Designing a minibinder against a DUF3168 domain protein

The starting design is a three-helix minibinder that the model cannot place reliably on its target, a DUF3168 domain-containing protein from Oceanospirillaceae. All structures and outcomes here are computed predictions, not measurements.

Target: MIGMSEQDLYLRLSTAPAITALVGDRVDNGDLPEGKELPAVTFMYVSDRPLNTLLGYTGHSHNRYSISVWANSYRQAKELQAAVIGVMSDQILLGQLPLHERDKKLFRFAIDFSIYE

Starting design: NSYEGLSEEEKELDREMLRDTRKILIAQIGRVFERASELAKMGEPEVLENLKRIYASAKESIEKADLESAQKIRMDFFKIAVEIAGAYAALASQ

Co-folded model of the target and the binder:
């Protein structure tokens, strides 16, 4: 059943008080739509199996997800980054990728997790 | 969008972002290095020593790099570490 872990991830991110206090209901699966109001959280499935194997992710489940936090200020992005990492503390943090566009006031962290089923 | 054309507030933000990014990327390559080192011990001693040298070089280079270069250095290190670890991870799982 494809998407069961996606539904669980959506519910966790969209109901966690530490996250909703910062983004309200602005949690979406997929890319950030043009003109989306910020701050927001997005997430999407990623299938980079070799890195998962290196970091100790083995066995039958290889549900790698990238959770991105988006904000118009760096401070807000850092607050949201910390909130996501805290909410996901029971999952394996694979790494992060800072993707900031300061001249556009767009600050992003892409935070990758391995989700066990 | 040169650094010299920014206000003092914008320059301080850039310095803060660069410091934070360097810390994040160094932590990432450190985690990958630790796992790859554990697996590399299963092979020839030269493999582990090369990995240590490559890691030390990547870490030092990230400390000096701008944002774009730091991300490229991390990517390059990951490719090397994944290639090494993949070879030994398959053996370890047998």
């Amino acid at each position: 059943m494809i998407g069961m872990s996606e539904q669980d991830l959506y519910l966790r991110l969209s109901t966690a008080p530490a996250i909703t206090a910062l983004v309200g209901d602005r949690v979406d699966n997929g890319d950030l739509p043009e003109g989306k109001e910020l701050p927001a959280v997005t997430f999407m499935y990623v299938s980079d199996r070799p890195l998962n194997t290196l970091l100790g992710y083995t066995g039958h489940s290889h549900n790698r997800y990238s959770i991105s936090v988006w904000a118009n200020s760096y401070r807000q992005a850092k607050e949201l980054q910390a909130a996501v990492i805290g909410v996901m503390s029971d999952q394996i943090l694979l790494g992060q990728l800072p993707l900031h566009e300061r001249d556009k006031k767009l600050f992003r962290f892409a935070i990758d997790f391995s989700i066990y089923e | 969008n040169s650094y010299e054309g920014l206000s003092e507030e914008e320059k301080e933000l850039d310095r803060e972002m660069l410091r934070d990014t360097r810390k994040i990327l160094i932590a990432q390559i450190g985690r990958v290095f630790e796992r790859a080192s554990e697996l590399a011990k299963m092979g020839e001693p030269e493999v582990l020593e090369n990995l240590k040298r490559i890691y030390a070089s990547a870490k030092e280079s990230i400390e000096k790099a701008d944002l774009e270069s730091a991300q490229k250095i991390r990517m390059d290190f990951f490719k090397i570490a994944v290639e090494i670890a993949g070879a030994y991870a398959a053996l370890a799982s047998q």

Each candidate adds substitutions to the template, meaning the best binder so far.

The first candidate carries L13E and A85E, and the modelled interface improves greatly. A defined pose appears: binder E13 lies against target Y74 and R75, hydrogen bonding to their backbone, while binder E85 rests on target T53 and L54. The pair shares the credit, and this becomes the template.

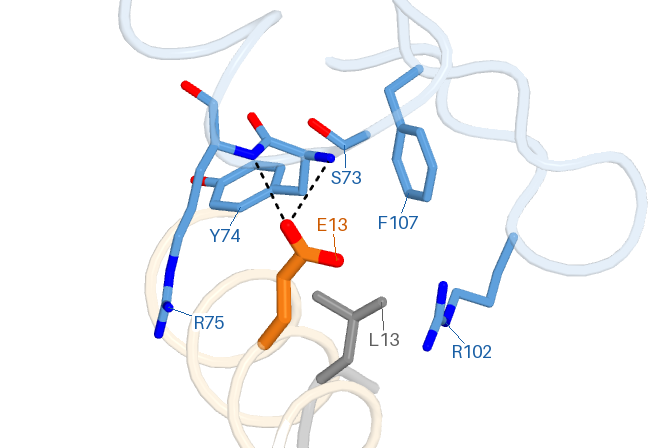
L13E near target Y74 and R75, with the old side chain gray, the new one orange and target residues blue. The close-ups each come from a single predicted structure, whose polar contacts are dashed; the text goes by what most predictions agree on, which may be fewer bonds.

With N1V, L39A and E85R, predicted binding is sharply reduced. The binder loses its defined placement. Its N1 and L39 only graze the target in the template, whereas E85 packs against it, but no single cause can be isolated.

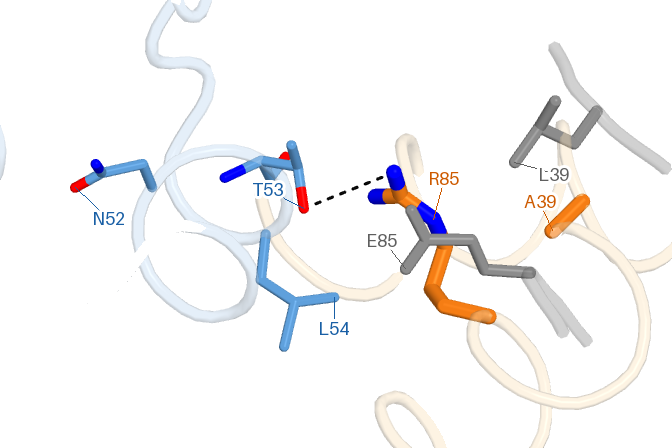
E85R and L39A beside target T53 and L54.

R74T, V82I and E85R are favored by the calculation. Binder position 74 releases target L97, which binder F78 now covers. Binder I82 reaches target P50 and L51, and binder R85 hydrogen bonds to target T53. The effect of E85R evidently depends on its companions. All three enter the template.

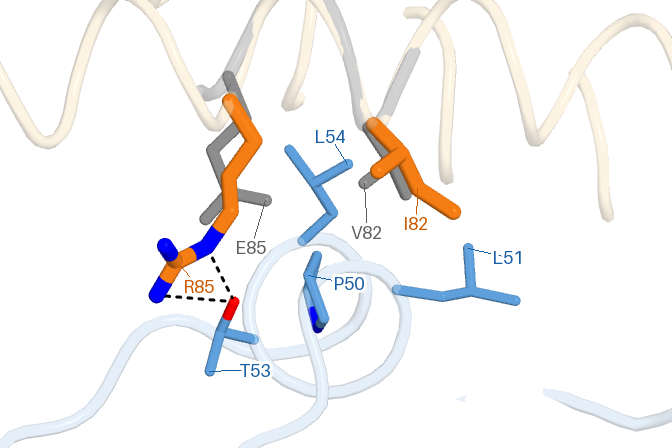
E85R and V82I near target P50, L51, T53 and L54, with the old binder overlaid on the new pose.

E10A, L25F and L39R are predicted to impair binding severely. The larger binder F25 adds target L97 to its contact with P98, but the pose moves, and binder V32 and R35 leave target L55 and L54. A local gain can accompany losses elsewhere.

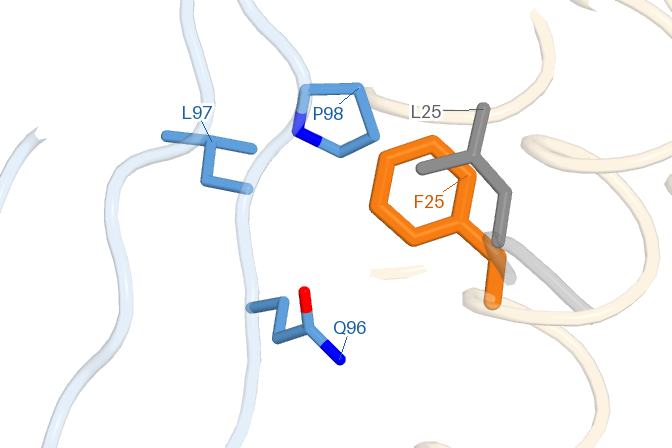
L25F beside target Q96, L97 and P98.

For P45E, F78Q and A87L, the predicted effect is negative. Binder positions 45 and 87 make no lasting contact either way. The likely cost is binder F78, whose ring packs on target L51 and L97; polar glutamine holds neither.

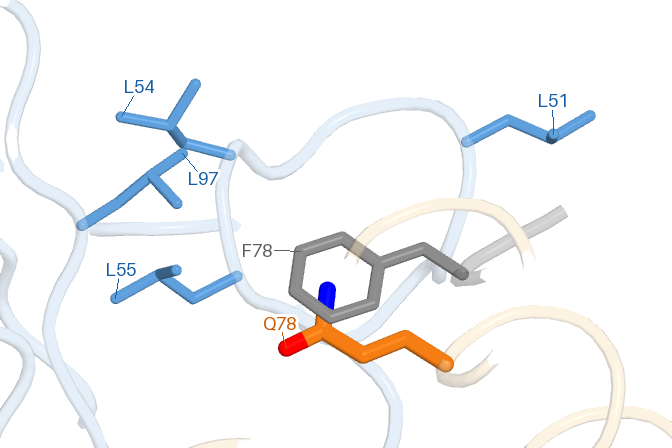
F78Q near target L51 and L97.

The modelled interface deteriorates badly with E10Y, M17W and I24Q. No reliable pose remains. In the template, binder M17 fits against target Y74, H100 and F107, and binder I24 against Q96, P98 and F109. Tryptophan may be too bulky and glutamine too polar for these largely hydrophobic surfaces.

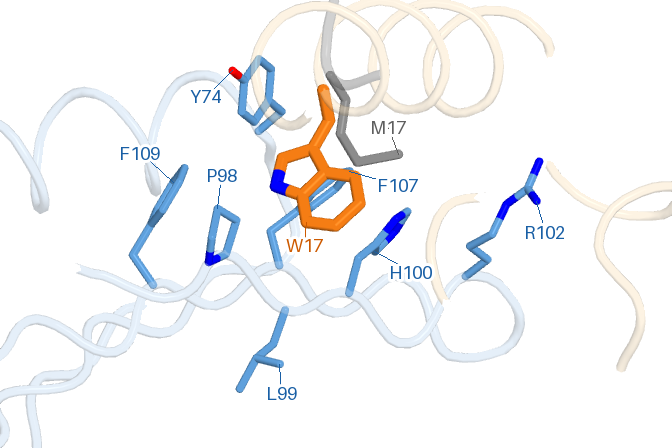
M17W among target Y74, H100 and F107.

D14N with D20F is strongly disfavored by the calculation. The model can no longer place the binder. Both substitutions remove a negative charge, which plausibly matters because binder D14 forms a salt bridge with target R102, and binder D20 with target K78.

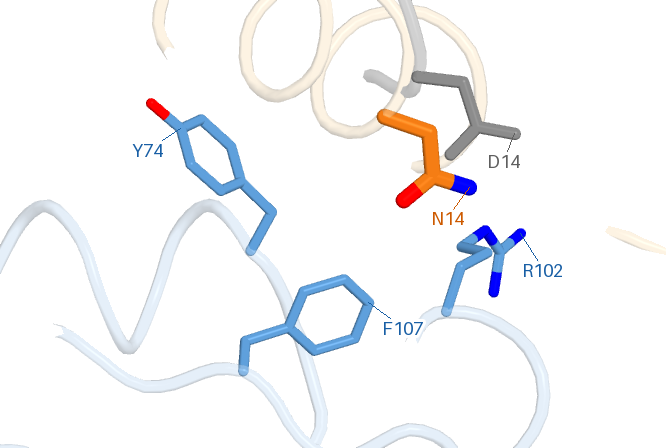
D14N near target R102, with the variant overlaid on the earlier pose.

Next come D20I, R35L and R85M, and predicted binding falls steeply. Binder I20 merely brushes target Y74 and K78, lacking aspartate's hydrogen bond and salt bridge, and binder E16 loses its salt bridges too. Binder L35 and M85 find packing along the target's L54–T58 loop, apparently too little to compensate.

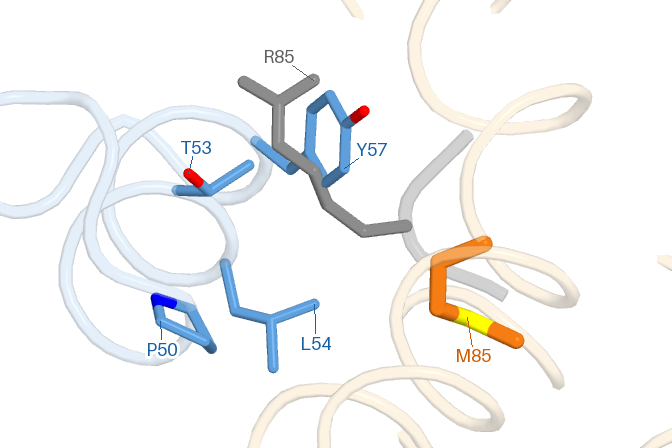
R85M near target T53, L54 and Y57.

E9M, A36Q and A81T are predicted to impair binding. Methionine cannot keep binder E9's salt bridge to target R75, and binder E16 loses that partner as the pose shifts. Binder Q36 only skims target Y57, while binder T81 has no stable contact.

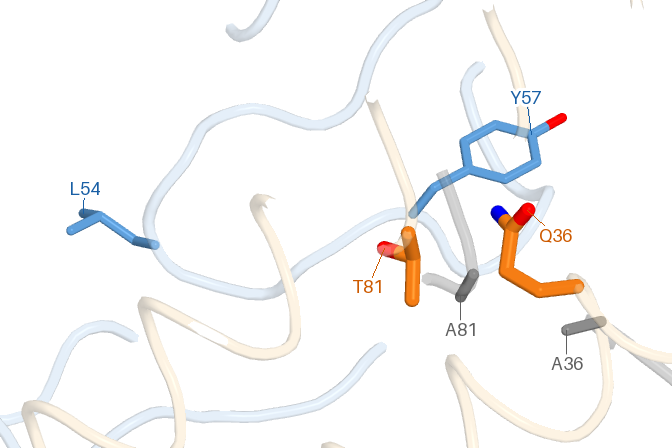
A36Q and A81T near target L54 and Y57.

With Q28L, A58S and R85E, the predicted effect is strongly positive. The binder resettles. Its E85 leaves the target's T53 region to pack on H62 and L94 and hydrogen bond to Y116, which binder R35 also engages. Binder E13 gains target F107, and binder I54 meets target L54.

Binder L28 gives up a backbone hydrogen bond to target Q96 and S58 has no steady partner, so the gain may reflect the new pose as a whole. This is now the template.

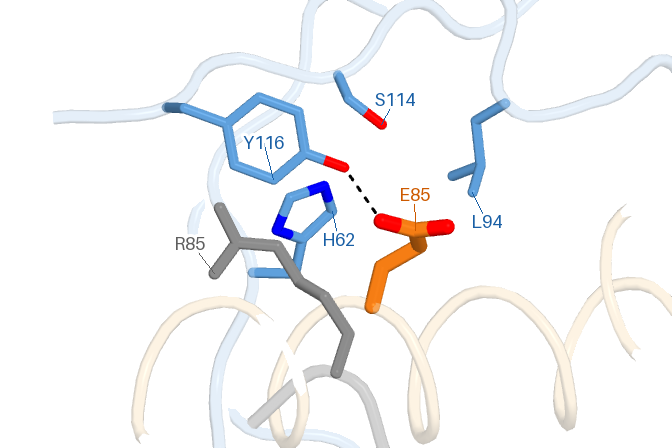
R85E near target H62, L94 and Y116, with the old binder overlaid on the new pose.

E13M, D20W and T74F leave predicted binding greatly reduced. The pose is lost. Binder E13 and D20 pair with target R102 and K78 in the template, and neither hydrophobic replacement can do that, although added bulk may also contribute.

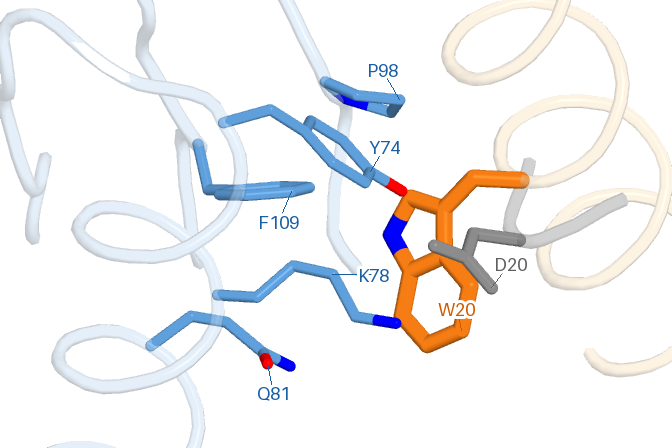
D20W near target Y74 and K78.

Under L67A, M75E and I80V, predicted binding is essentially unchanged. Binder E75 still packs on target L97, and binder V80 touches target L54 as well as L55. Contacts from binder positions 67 and 71 to target H100 vanish, perhaps offset by new packing elsewhere. The template stays.

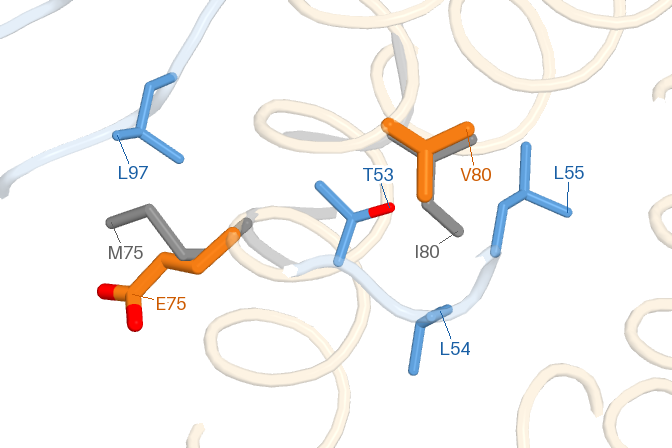
I80V and M75E near target L54, L55 and L97.

The calculation heavily disfavors E13A with A87E. Alanine at binder position 13 is too short and uncharged to keep target F107 and R102, and binder E87 finds no partner. The pose slips, taking binder I24 off target Q96 and F109.

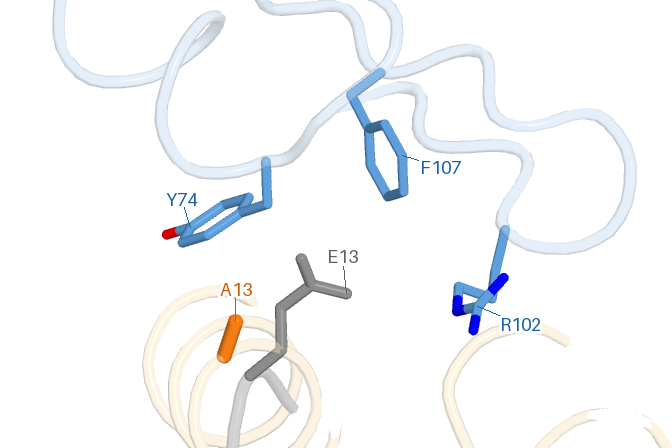
E13A near target Y74, R102 and F107.

With E16H, R35K and F78M, the modelled interface deteriorates. Binder H16 keeps target Y74 but loses the K78 salt bridge, binder K35 no longer hydrogen bonds to target Y116, and binder M78 leaves target Q96 and L97 for L94. Any of these could contribute.

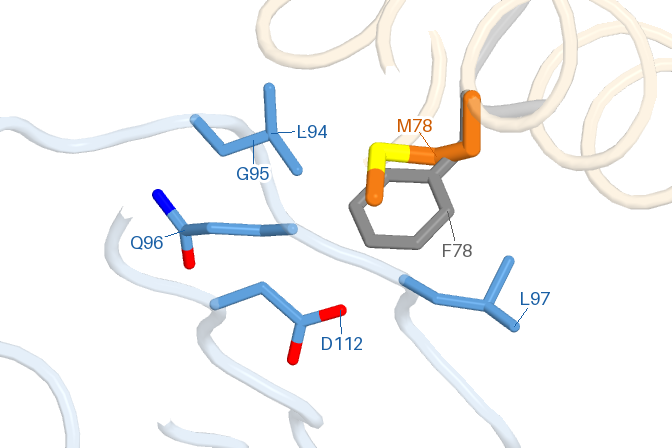
F78M beside target L94, G95, Q96, L97 and D112.

E13D and V47K have a large negative predicted effect. Binder D13 keeps the charge but pairs with target R75, abandoning Y74, F107 and R102, which suggests that length matters too. Binder K47 also loses valine's packing on target Y57, and the pose moves.

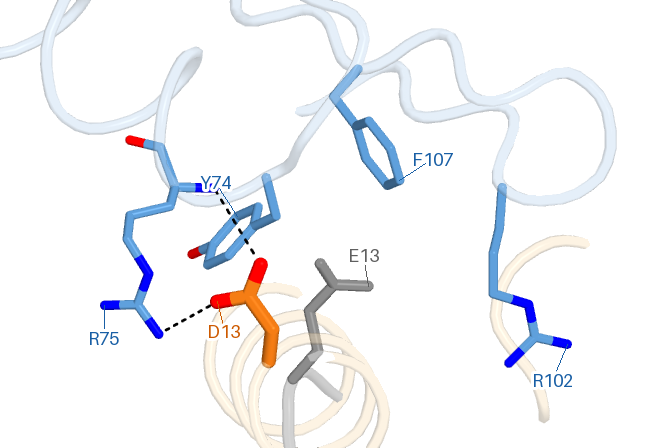
E13D among target Y74, R75, R102 and F107.

E13F and G86Y are predicted to impair binding greatly. Binder F13 packs on target Y74, H100 and F107 but cannot form the R102 salt bridge. Binder Y86 reaches target H62, yet the shifted pose pulls binder I54 off target L54 and L55.

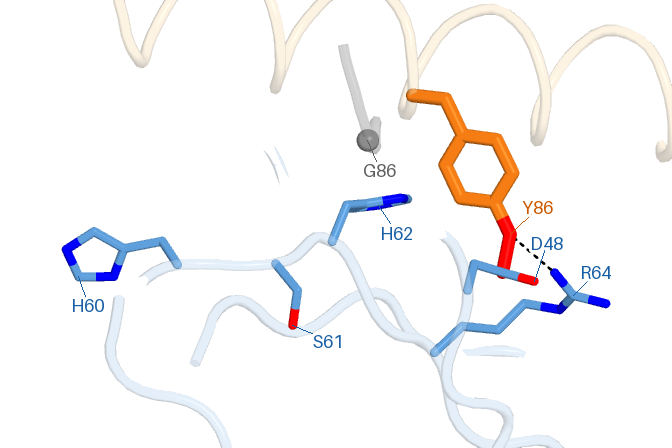
G86Y near target H60, S61 and H62.

For R31Q, Q71R and I84L, predicted binding drops markedly. Binder Q31 moves its backbone hydrogen bond from target L93 to L94, and binder R71 trades the target's P98 backbone for that of H100. Binder L84 loses isoleucine's contact with target L55. The pose changes, and binder R35 releases target Y116.

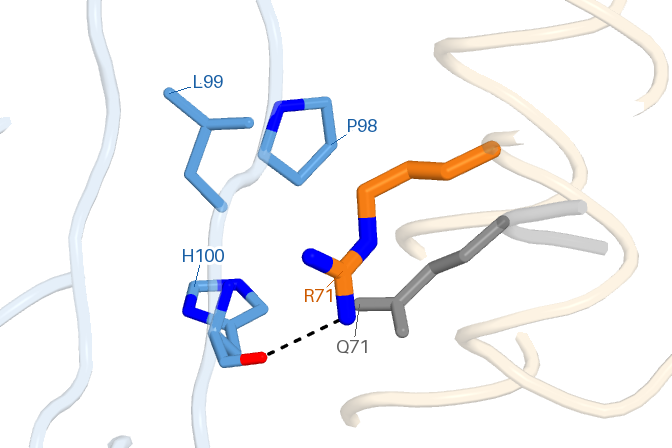
Q71R near target P98, L99 and H100, with the old binder overlaid on the new pose.

D20L with G86M makes the modelled interface deteriorate sharply. Binder L20 packs on target Y74 and F109, and binder M86 on target P50 and H60. However, both binder D20 and E16 lose their salt bridges to target K78, which the extra packing seemingly cannot replace.

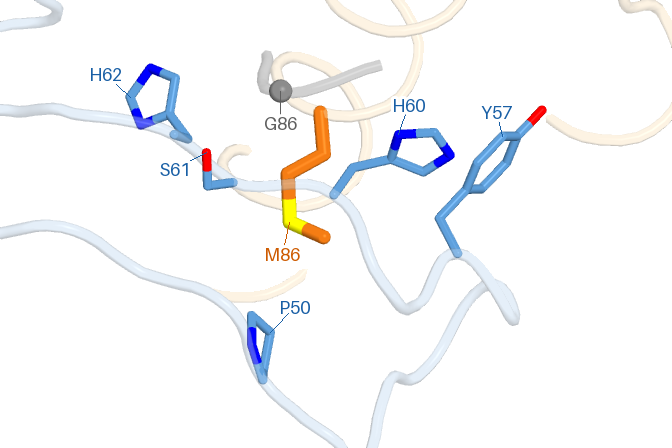
G86M near target P50 and H60.

The best design overall is the template produced by Q28L, A58S and R85E. It differs from the start by L13E, Q28L, A58S, R74T, V82I and A85E, and its interface is predicted with confidence.

Final design: NSYEGLSEEEKEEDREMLRDTRKILIALIGRVFERASELAKMGEPEVLENLKRIYASSKESIEKADLESAQKITMDFFKIAIEIEGAYAALASQ

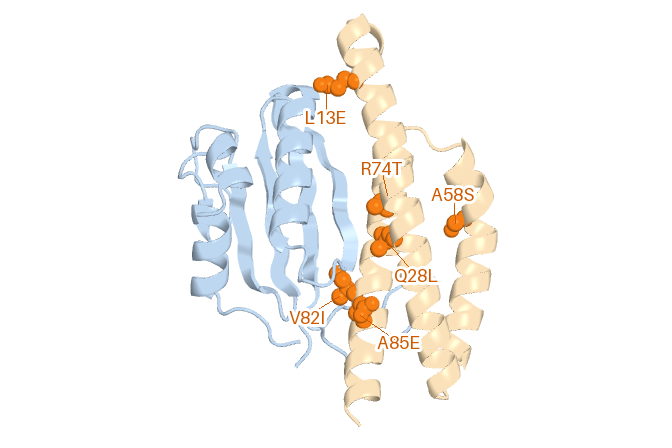
The final complex, with the target pale blue, the binder pale orange and side chains that differ from the start as orange spheres.

The predictions favor an acidic face on the binder's first helix, with E13 and D14 meeting target R102, and E16 and D20 meeting target K78. Beside these, binder M17 and I24 supply medium-sized hydrophobic packing around target F107 and F109. On the third helix, the model prefers aromatic F78 over the target's G95–L97 strand, and E85 joining binder R35 at target Y116. Binder V47, I54 and I84 offer branched hydrophobic groups to target L54, L55 and Y57, while binder R31 and Q71 hydrogen bond to the target backbone.

The calculations argue against replacing binder E13, even with aspartate, making D20 hydrophobic, removing the ring at 78, or adding bulk at 17 or 86. Binder positions 67, 75 and 80 appear more tolerant. Because substitutions always come in groups, these preferences are inferences, best supported at binder positions 13 and 20.